# Shaping a minibinder for an Immunity protein 63 domain

The site considered here posed a mixed chemical problem: its aromatic and aliphatic side chains lay among many arginines and glutamates. A binder for such a surface has to cover nonpolar patches while leaving nearby charges with either a partner or access to water. The target was an Immunity protein 63 domain-containing protein from the Rhizobium/Agrobacterium group, and the binder was a three-helix protein of 63 residues.

Target sequence: MDAIDTLHDYILALWAGAADTPFPPIPRSARGDGTVYVEWRRGSYWLICEERGEEYWRREATDMDDAAFQLMSIVAGEVVRDRELAVREKADRRSTGSDDYSRWNWMYQEIELMSAIKESYGARTRANYAQVLTRSPLSKDEIDAARYPIPSTLI

Starting binder: KKEDSQFYMNILYNMYEALLEGEVNKGSVKPFVERVRKTFKDDDEDGEILDLADFILDWLEEN

The two are predicted to dock like this:
Amino acid sequence: MDAIDTLHDYILALWAGAADTPFPPIPRSARGDGTVYVEWRRGSYWLICEERGEEYWRREATDMDDAAFQLMSIVAGEVVRDRELAVREKADRRSTGSDDYSRWNWMYQEIELMSAIKESYGARTRANYAQVLTRSPLSKDEIDAARYPIPSTLI
Amino acid sequence: KKEDSQFYMNILYNMYEALLEGEVNKGSVKPFVERVRKTFKDDDEDGEILDLADFILDWLEEN
């Protein structure tokens, strides 16, 4: 059992208790399309993003739990953004006011999903999005379209 | 296509999170983000990709 299989087993145990969508296999080599893949090198997990032969970034995880967090954050983000897109498509069909976009709607859901996996993951996700929103604050339209409470510290 | 735009939005969010956690290869990331922005510039539905691309480009200019 290699280190990436060990990481995948670790993720599956945590993910299955919190999410309805199965966690995908961990890519072990570049797909060339920007999909993140994982290498085990010199005792560390590395997350690597590459498209068309160009490496956009690579990041050494501090340990297995950090690698697991980062991979689950990627997948959780995809899940909650897909959910939010589906909600908005239904609203568009039923409403003349179809510009109800807010980043907070999927950010909130991702924080909740990551918290359900592990409390420390939820806290880390919240801190990361607080940093994003400090640099790129929610617009008035995004605040008005939010369907979940926005903490006053993020406005 | 919505599947294509969602795929690229997810890549853009992973890049933005990588910027928060460390560094990206600016020389390759900037042209990629500009290409995605151009590809979806005529998409009237949301502007989500365009807004995220602009946030990343602004971050790269400032840092």

All structures and outcomes were computed, by predicting and comparing complexes, and none was measured. At the start, the binder's first helix supplied much of the interface, the following loop and second helix lay against the target's strands, and the third helix reached target Tyr101 and Arg135. Each variant was built on the best design so far, called the parent, and its mutations were carried forward only if it improved on that parent.

## 1. Y16F

Relative to the parent, Y16F greatly weakened the predicted association with the target. Binder Tyr16, in the first helix, had rested against target Val132. Phenylalanine kept the ring and lacked only the hydroxyl, yet the variant could not be placed reliably. This suggested a role for the hydroxyl that the starting contacts did not reveal.

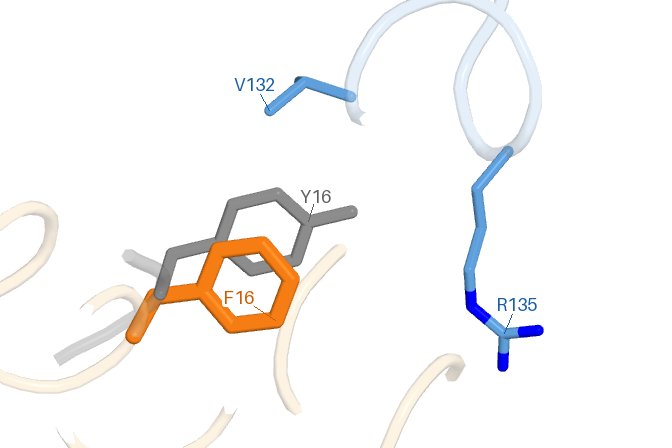
Y16F is laid onto the parent's pose, with the old side chain gray, the new one orange, and target Val132 and Arg135 blue. Here and below, any dashes link polar atoms that lie close in one sampled model; the text counts only contacts that most of the models share.

## 2. N25Y

Placed in the parent, N25Y shifted modelled binding very unfavorably. Binder Asn25, in the loop after the first helix, had hydrogen-bonded to the backbone of target Glu55 and Tyr56. With tyrosine there, no dependable binding arrangement emerged, perhaps because a larger side chain disturbed the loop's fit along the strand.

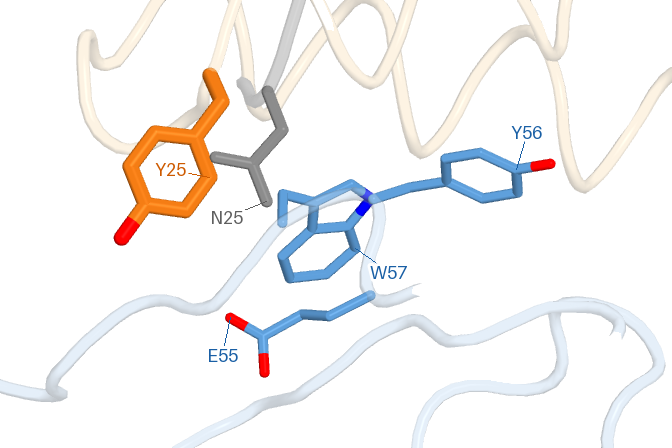
N25Y is shown beside target Glu55, Tyr56 and Trp57.

## 3. V24T+N25Q

With V24T+N25Q, the target was expected to be held far more weakly. Threonine put a hydroxyl where binder Val24 had met target Trp57, and glutamine lengthened binder Asn25 by one methylene. The binder's placement became uncertain, and either mutation could have been responsible.

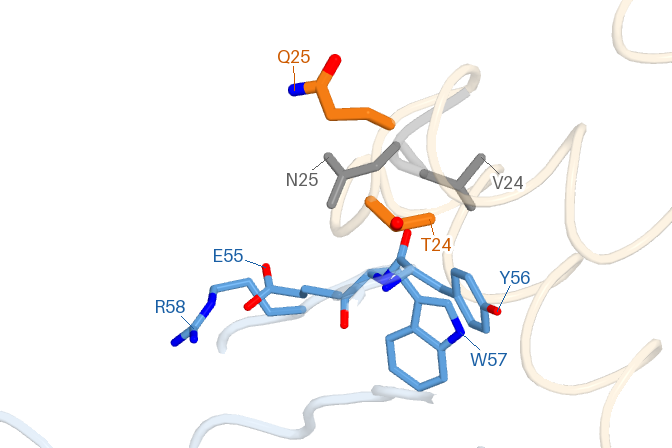
V24T+N25Q is laid onto the parent's pose near target Glu55, Tyr56, Trp57 and Arg58.

## 4. F7H+F55R

By the model's reckoning, F7H+F55R was a stronger binder than the parent. In the first helix, binder His7 kept phenylalanine's contact with target Asp33 and added a hydrogen bond to its backbone. In the third, binder Arg55 likewise stayed against target Ser136 and gained a hydrogen bond to it, despite the like charge of nearby target Arg103.

Both phenylalanines had faced polar loop residues, which plausibly suited side chains able to donate hydrogen bonds. Neither mutation could be credited alone, and both entered the new parent.

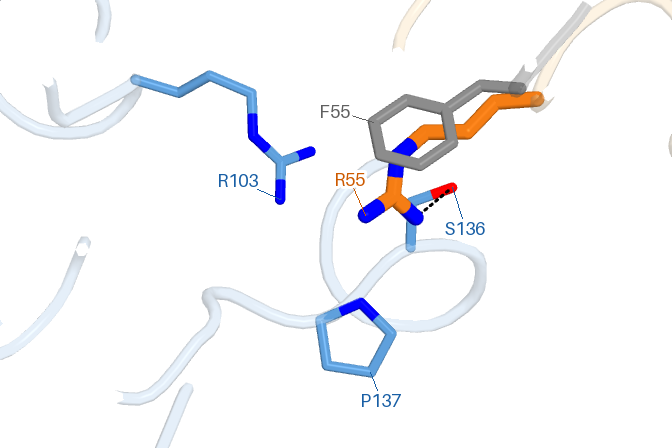
F55R is shown with target Arg103, Ser136 and Pro137.

## 5. F32D

Under F32D, the computed interface became much weaker. Binder Phe32, in the second helix, had covered target Tyr56 and Glu51. Aspartate removed the ring and would have brought a negative charge toward that glutamate, two likely reasons why no trustworthy complex was found.

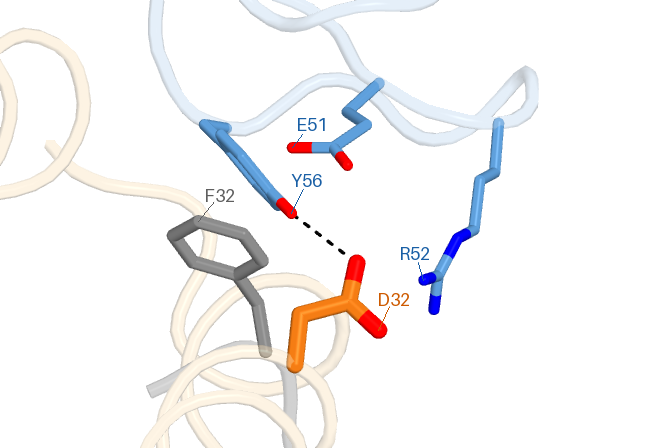
F32D is shown with target Glu51, Arg52 and Tyr56.

## 6. Y13I+L20I

Predicted binding strength for Y13I+L20I was lower than for the parent. In the first helix, binder Ile13 still touched target Arg81 and Trp106, while binder Ile20 kept target Gln131 but exchanged Val132 for Arg135. Isoleucine branches close to the backbone, and it may have fitted less well than a flat ring or a leucine. The two effects were not separated.

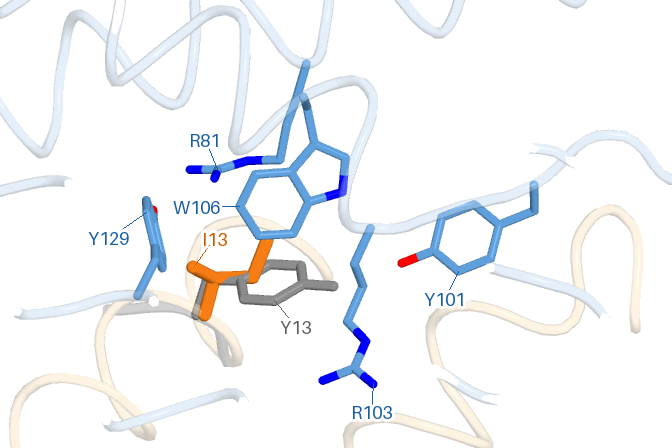
Y13I is shown among target Arg81, Tyr101, Arg103, Trp106 and Tyr129.

## 7. N14F+Y16S

Compared with the parent, N14F+Y16S sharply weakened the modelled association. Binder Asn14, in the first helix, had touched target Ile74, and phenylalanine reached target Val36 and Trp57 as well. Binder Ser16, however, only grazed target Val132 and lacked the hydrogen bond that tyrosine made to target Ser136 in this parent. Binder Val24 also left target Trp57. The added nonpolar contact apparently did not make up for what was disturbed.

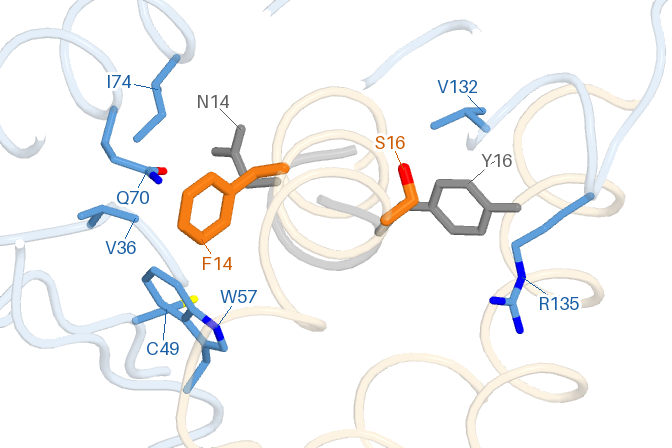
N14F+Y16S is shown with target residues including Val36, Trp57, Ile74 and Val132.

## 8. N10R+F32K

Introduced into the parent, N10R+F32K gave a large unfavorable shift in predicted binding. Binder Asn10 had lain against target Glu78 and hydrogen-bonded to target Arg81, which an incoming arginine might repel. Lysine, like aspartate earlier, removed the binder's Phe32 ring from target Tyr56. The complex was too uncertain to show which change mattered.

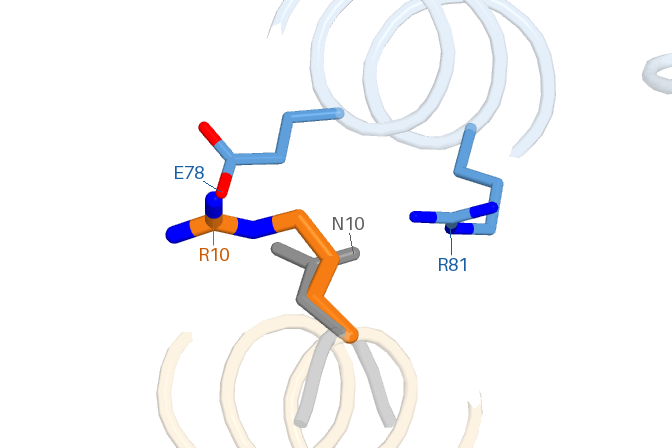
N10R is laid onto the parent's pose beside target Glu78 and Arg81.

## 9. E23D

With E23D, the target was predicted to be held more tightly. This binder loop residue kept its charge and lost one methylene, going from a faint contact with target Trp57 to faint ones with Arg58, Arg59 and Glu60. Elsewhere, binder Met15 gained contact with target Trp57, and binder Tyr16 and Glu17 hydrogen-bonded to target Arg135 and Ser73, respectively. Binder Asn25 let go of target Glu55 and Tyr56.

The benefit was therefore probably indirect, arising from how the loop settled. E23D was carried forward.

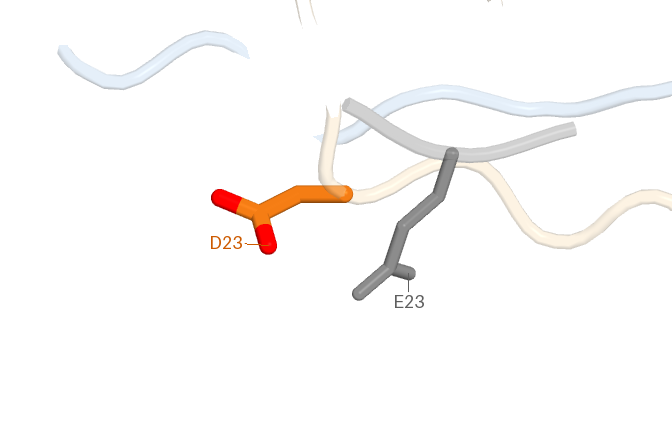
E23D is shown with the old binder laid onto the new pose and no target residue near enough to draw.

## 10. N14F+E62K

The model rated N14F+E62K a far weaker binder than the parent. Binder Phe14 again spread over target Val36, Trp57 and Ile74. In the third helix, reversing the charge of binder Glu62 removed its salt bridge to target Arg135, and lysine found no lasting partner. That loss was a plausible cost, but both variants containing N14F fared badly, so the ring remained suspect too.

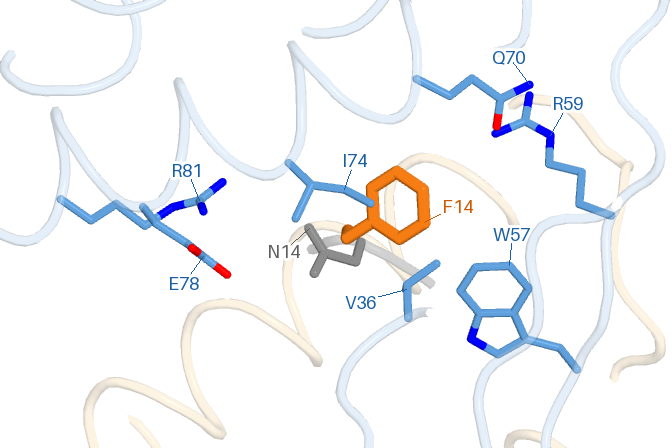
N14F is shown with target residues including Val36, Trp57 and Ile74.

## 11. M15I

Under M15I, the predicted interface became weaker. Binder Met15, in the first helix, had lain against target Tyr56 and Trp57, which isoleucine scarcely reached. Methionine's longer, flexible chain and polarizable sulfur probably suited these rings better.

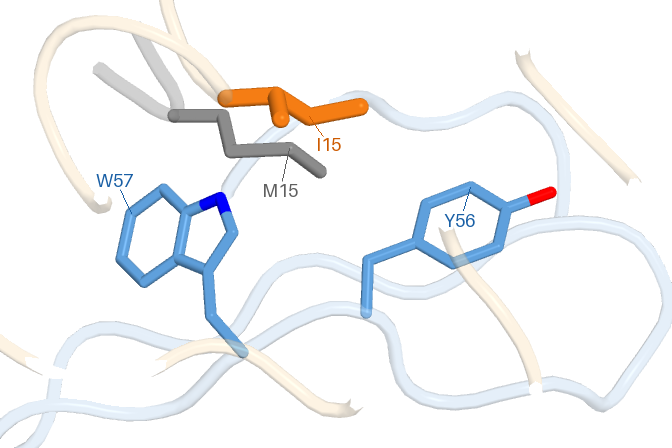
M15I is shown beside target Tyr56 and Trp57.

## 12. A18L+E21I

Computed binding strength for A18L+E21I fell far below the parent's. Binder Glu21, at the end of the first helix, had formed a salt bridge with target Arg124 and a hydrogen bond with target Asn128. Isoleucine could make neither and simply rested on target Asn128 and Gln131. Binder Leu18 added bulk where alanine had met target Trp57, also reaching Arg59, and the binder changed position. Lost polar pairing, crowding or both may have contributed.

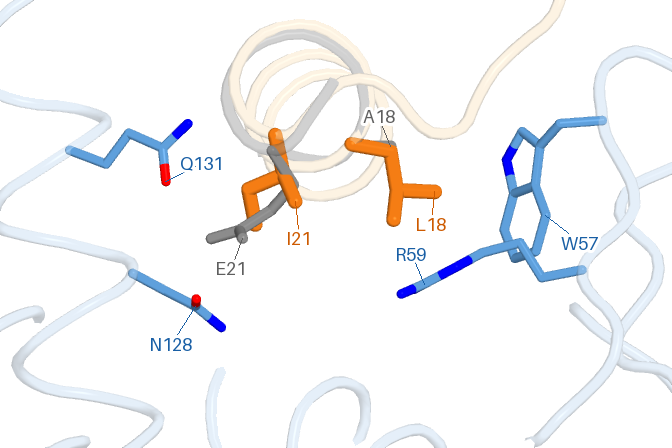
A18L+E21I is shown with target Trp57, Arg59, Asn128 and Gln131, the old binder laid onto the new pose.

## 13. E48Q+D58T

Relative to the parent, E48Q+D58T greatly weakened the computed association. Both mutations removed negative charge from the third helix. Binder Gln48 still touched target Tyr101 but lost glutamate's hydrogen bond to it and the contact with target Arg103. Binder Asp58 had only brushed target Arg135, and threonine made no persistent contact. This arginine-rich region may have favored acidic neighbors even without close pairing.

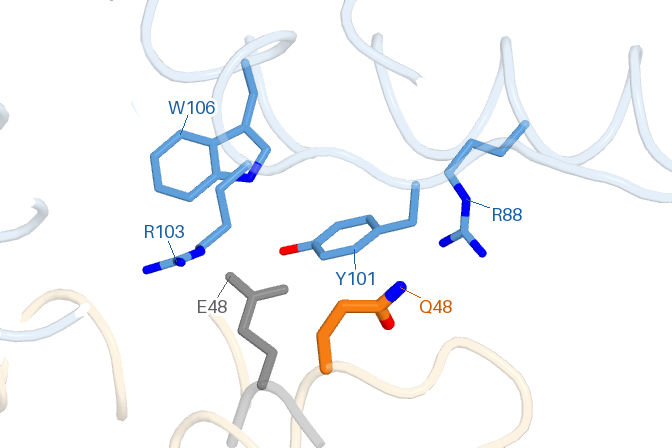
E48Q is shown with target Arg88, Tyr101, Arg103 and Trp106.

## 14. S28P+G47K

Placed in the parent, S28P+G47K shifted predicted binding favorably. Binder Ser28 had hydrogen-bonded to target Glu54 and the backbone of Tyr56, whereas proline leaned on that tyrosine. Proline often pairs well with aromatic rings and may also have steadied the loop. Binder Lys47, like the glycine before it, had no stable target contact, but it might have stabilized the third helix. Binder Glu17 meanwhile gained a hydrogen bond to target Tyr129. Both mutations were kept, their separate shares unknown.

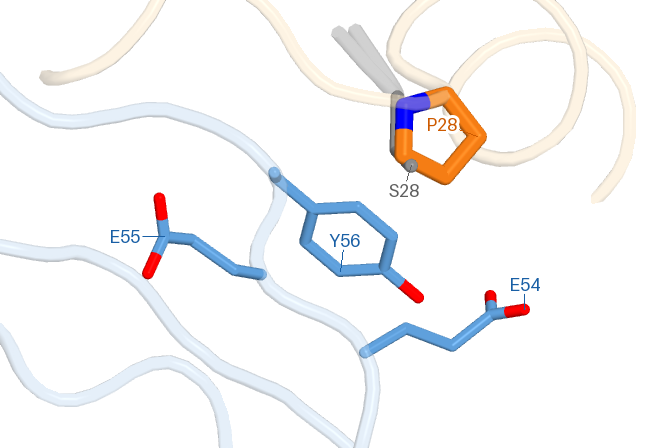
S28P is shown beside target Glu54, Glu55 and Tyr56.

## 15. Y13I+E17Q

With Y13I+E17Q, the target was expected to be held more weakly. Binder Ile13 again retained contact with target Arg81 and Trp106. Neutralizing binder Glu17 removed a like-charge approach to target Glu110 and preserved the hydrogen bond to target Tyr129, but lost the one to Ser73. Any relief of repulsion was apparently outweighed by losing that bond, the binder's Tyr13 ring, or both.

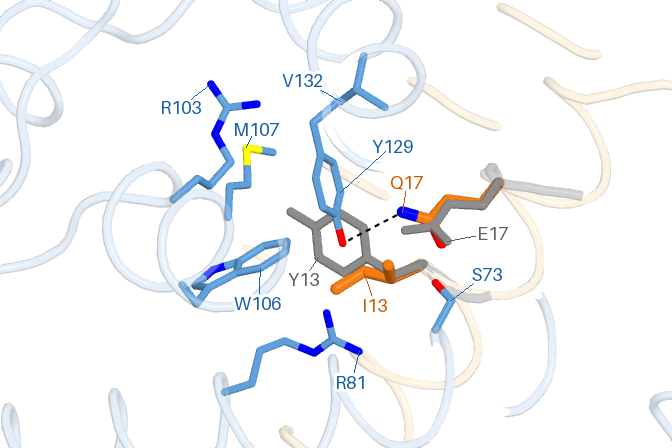
Y13I+E17Q is shown with target residues including Ser73, Arg81, Trp106 and Tyr129.

## 16. Y13F+E21D

By the model's reckoning, Y13F+E21D bound far more weakly than the parent. Binder Phe13 stayed against target Arg81 and Trp106. Binder Asp21 kept a salt bridge to target Arg59 but no longer engaged target Arg124 or Asn128. As with E21I, the Arg124 pairing was gone, suggesting that glutamate's reach mattered along with its charge. A cost from the missing tyrosine hydroxyl could not be excluded.

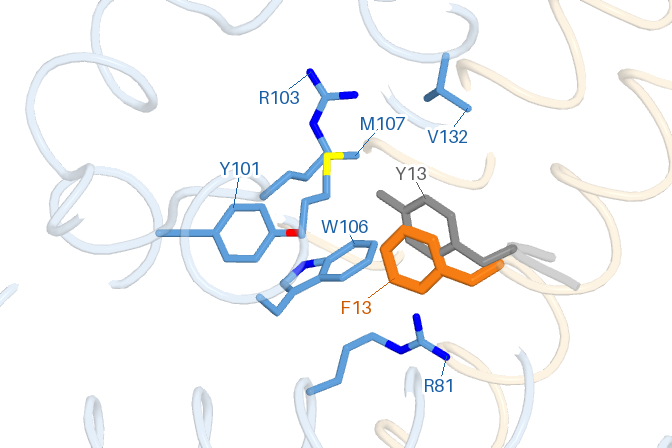
Y13F is shown with target residues including Arg81, Tyr101, Arg103 and Trp106.

## 17. E48M

Under E48M, the modelled interface became weaker. Binder Met48 touched a broad patch of the target, comprising Arg81, Glu84, Leu85, Arg88, Tyr101 and Trp106. However, it gave up glutamate's hydrogen bond to target Tyr101, as glutamine had, and the binder shifted, its Met15 leaving target Trp57. Wider local contact seemed a poor exchange for that polar anchor.

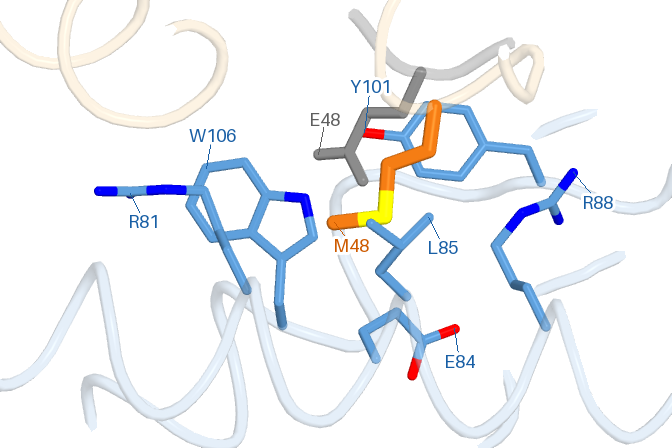
E48M is shown with target Arg81, Glu84, Leu85, Arg88, Tyr101 and Trp106, the old binder laid onto the new pose.

## 18. M9L

Predicted binding strength for M9L was about level with the parent's. Binder Met9, in the first helix, had no consistent target contact, and leucine only skimmed target Arg81. This peripheral location probably explained the tolerance, although binder Glu17 lost its hydrogen bond to target Ser73. The parent was retained.

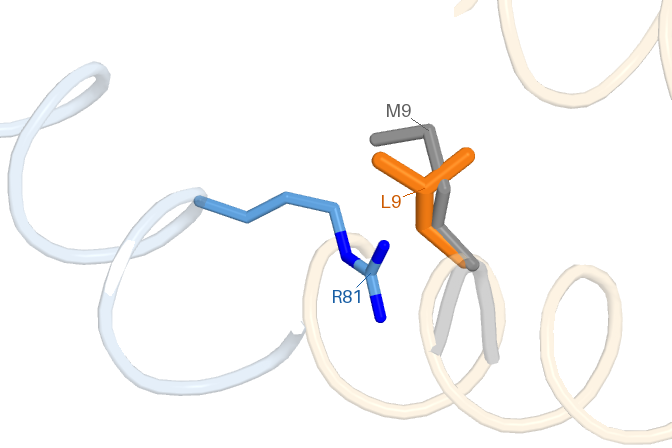
M9L is shown near target Arg81.

## What the predictions favored

The best design was variant 14, which carried F7H+E23D+S28P+G47K+F55R. It had a confidently modelled interface and was predicted to bind far better than the starting design.

Final binder: KKEDSQHYMNILYNMYEALLEGDVNKGPVKPFVERVRKTFKDDDEDKEILDLADRILDWLEEN

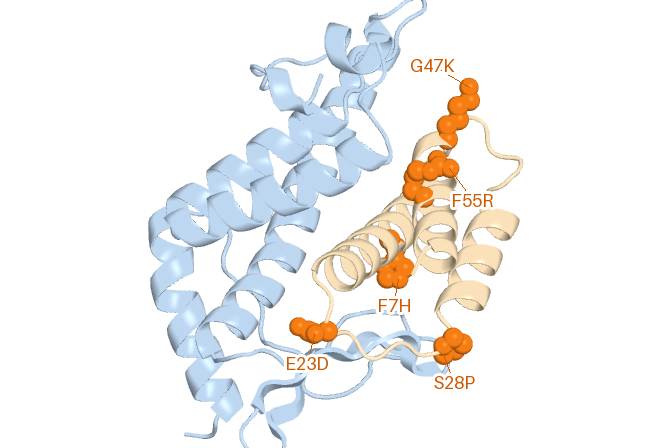
The final complex is shown with the target pale blue, the binder pale orange, and side chains that differ from the start as orange spheres.

The predictions favored a first helix that combined close packing with well-placed polar groups. On the binder, this meant Tyr13 against target Arg81 and Trp106, flexible Met15 on target Tyr56 and Trp57, and Tyr16, with its hydroxyl, beside target Val132 and Arg135. Binder Glu17 bonded to target Ser73 and Tyr129, while Glu21 was long enough to engage target Arg59, Arg124 and Asn128.

Along the target's strands, the preferred binder kept Val24 and Asn25, used the shorter Asp23, and set nonpolar Pro28 and Phe32 against target Tyr56. Its third helix offered acidic Glu48 to target Tyr101 and Glu62 to target Arg135. At the target's polar loops, binder His7 and Arg55 were together preferred to phenylalanines.

The clearest changes to avoid in the binder were removing the Tyr16 hydroxyl, branching position 15, putting a bulky ring at 25, replacing Phe32 with an acid, and making position 48 nonpolar. Evidence against enlarging Asn14 or Ala18, or replacing Tyr13, Glu17, Glu21 or Glu62, came only from paired mutations and was less certain. Overall, the predictions favored preserving specific polar partners and existing aromatic contacts over adding hydrophobic bulk.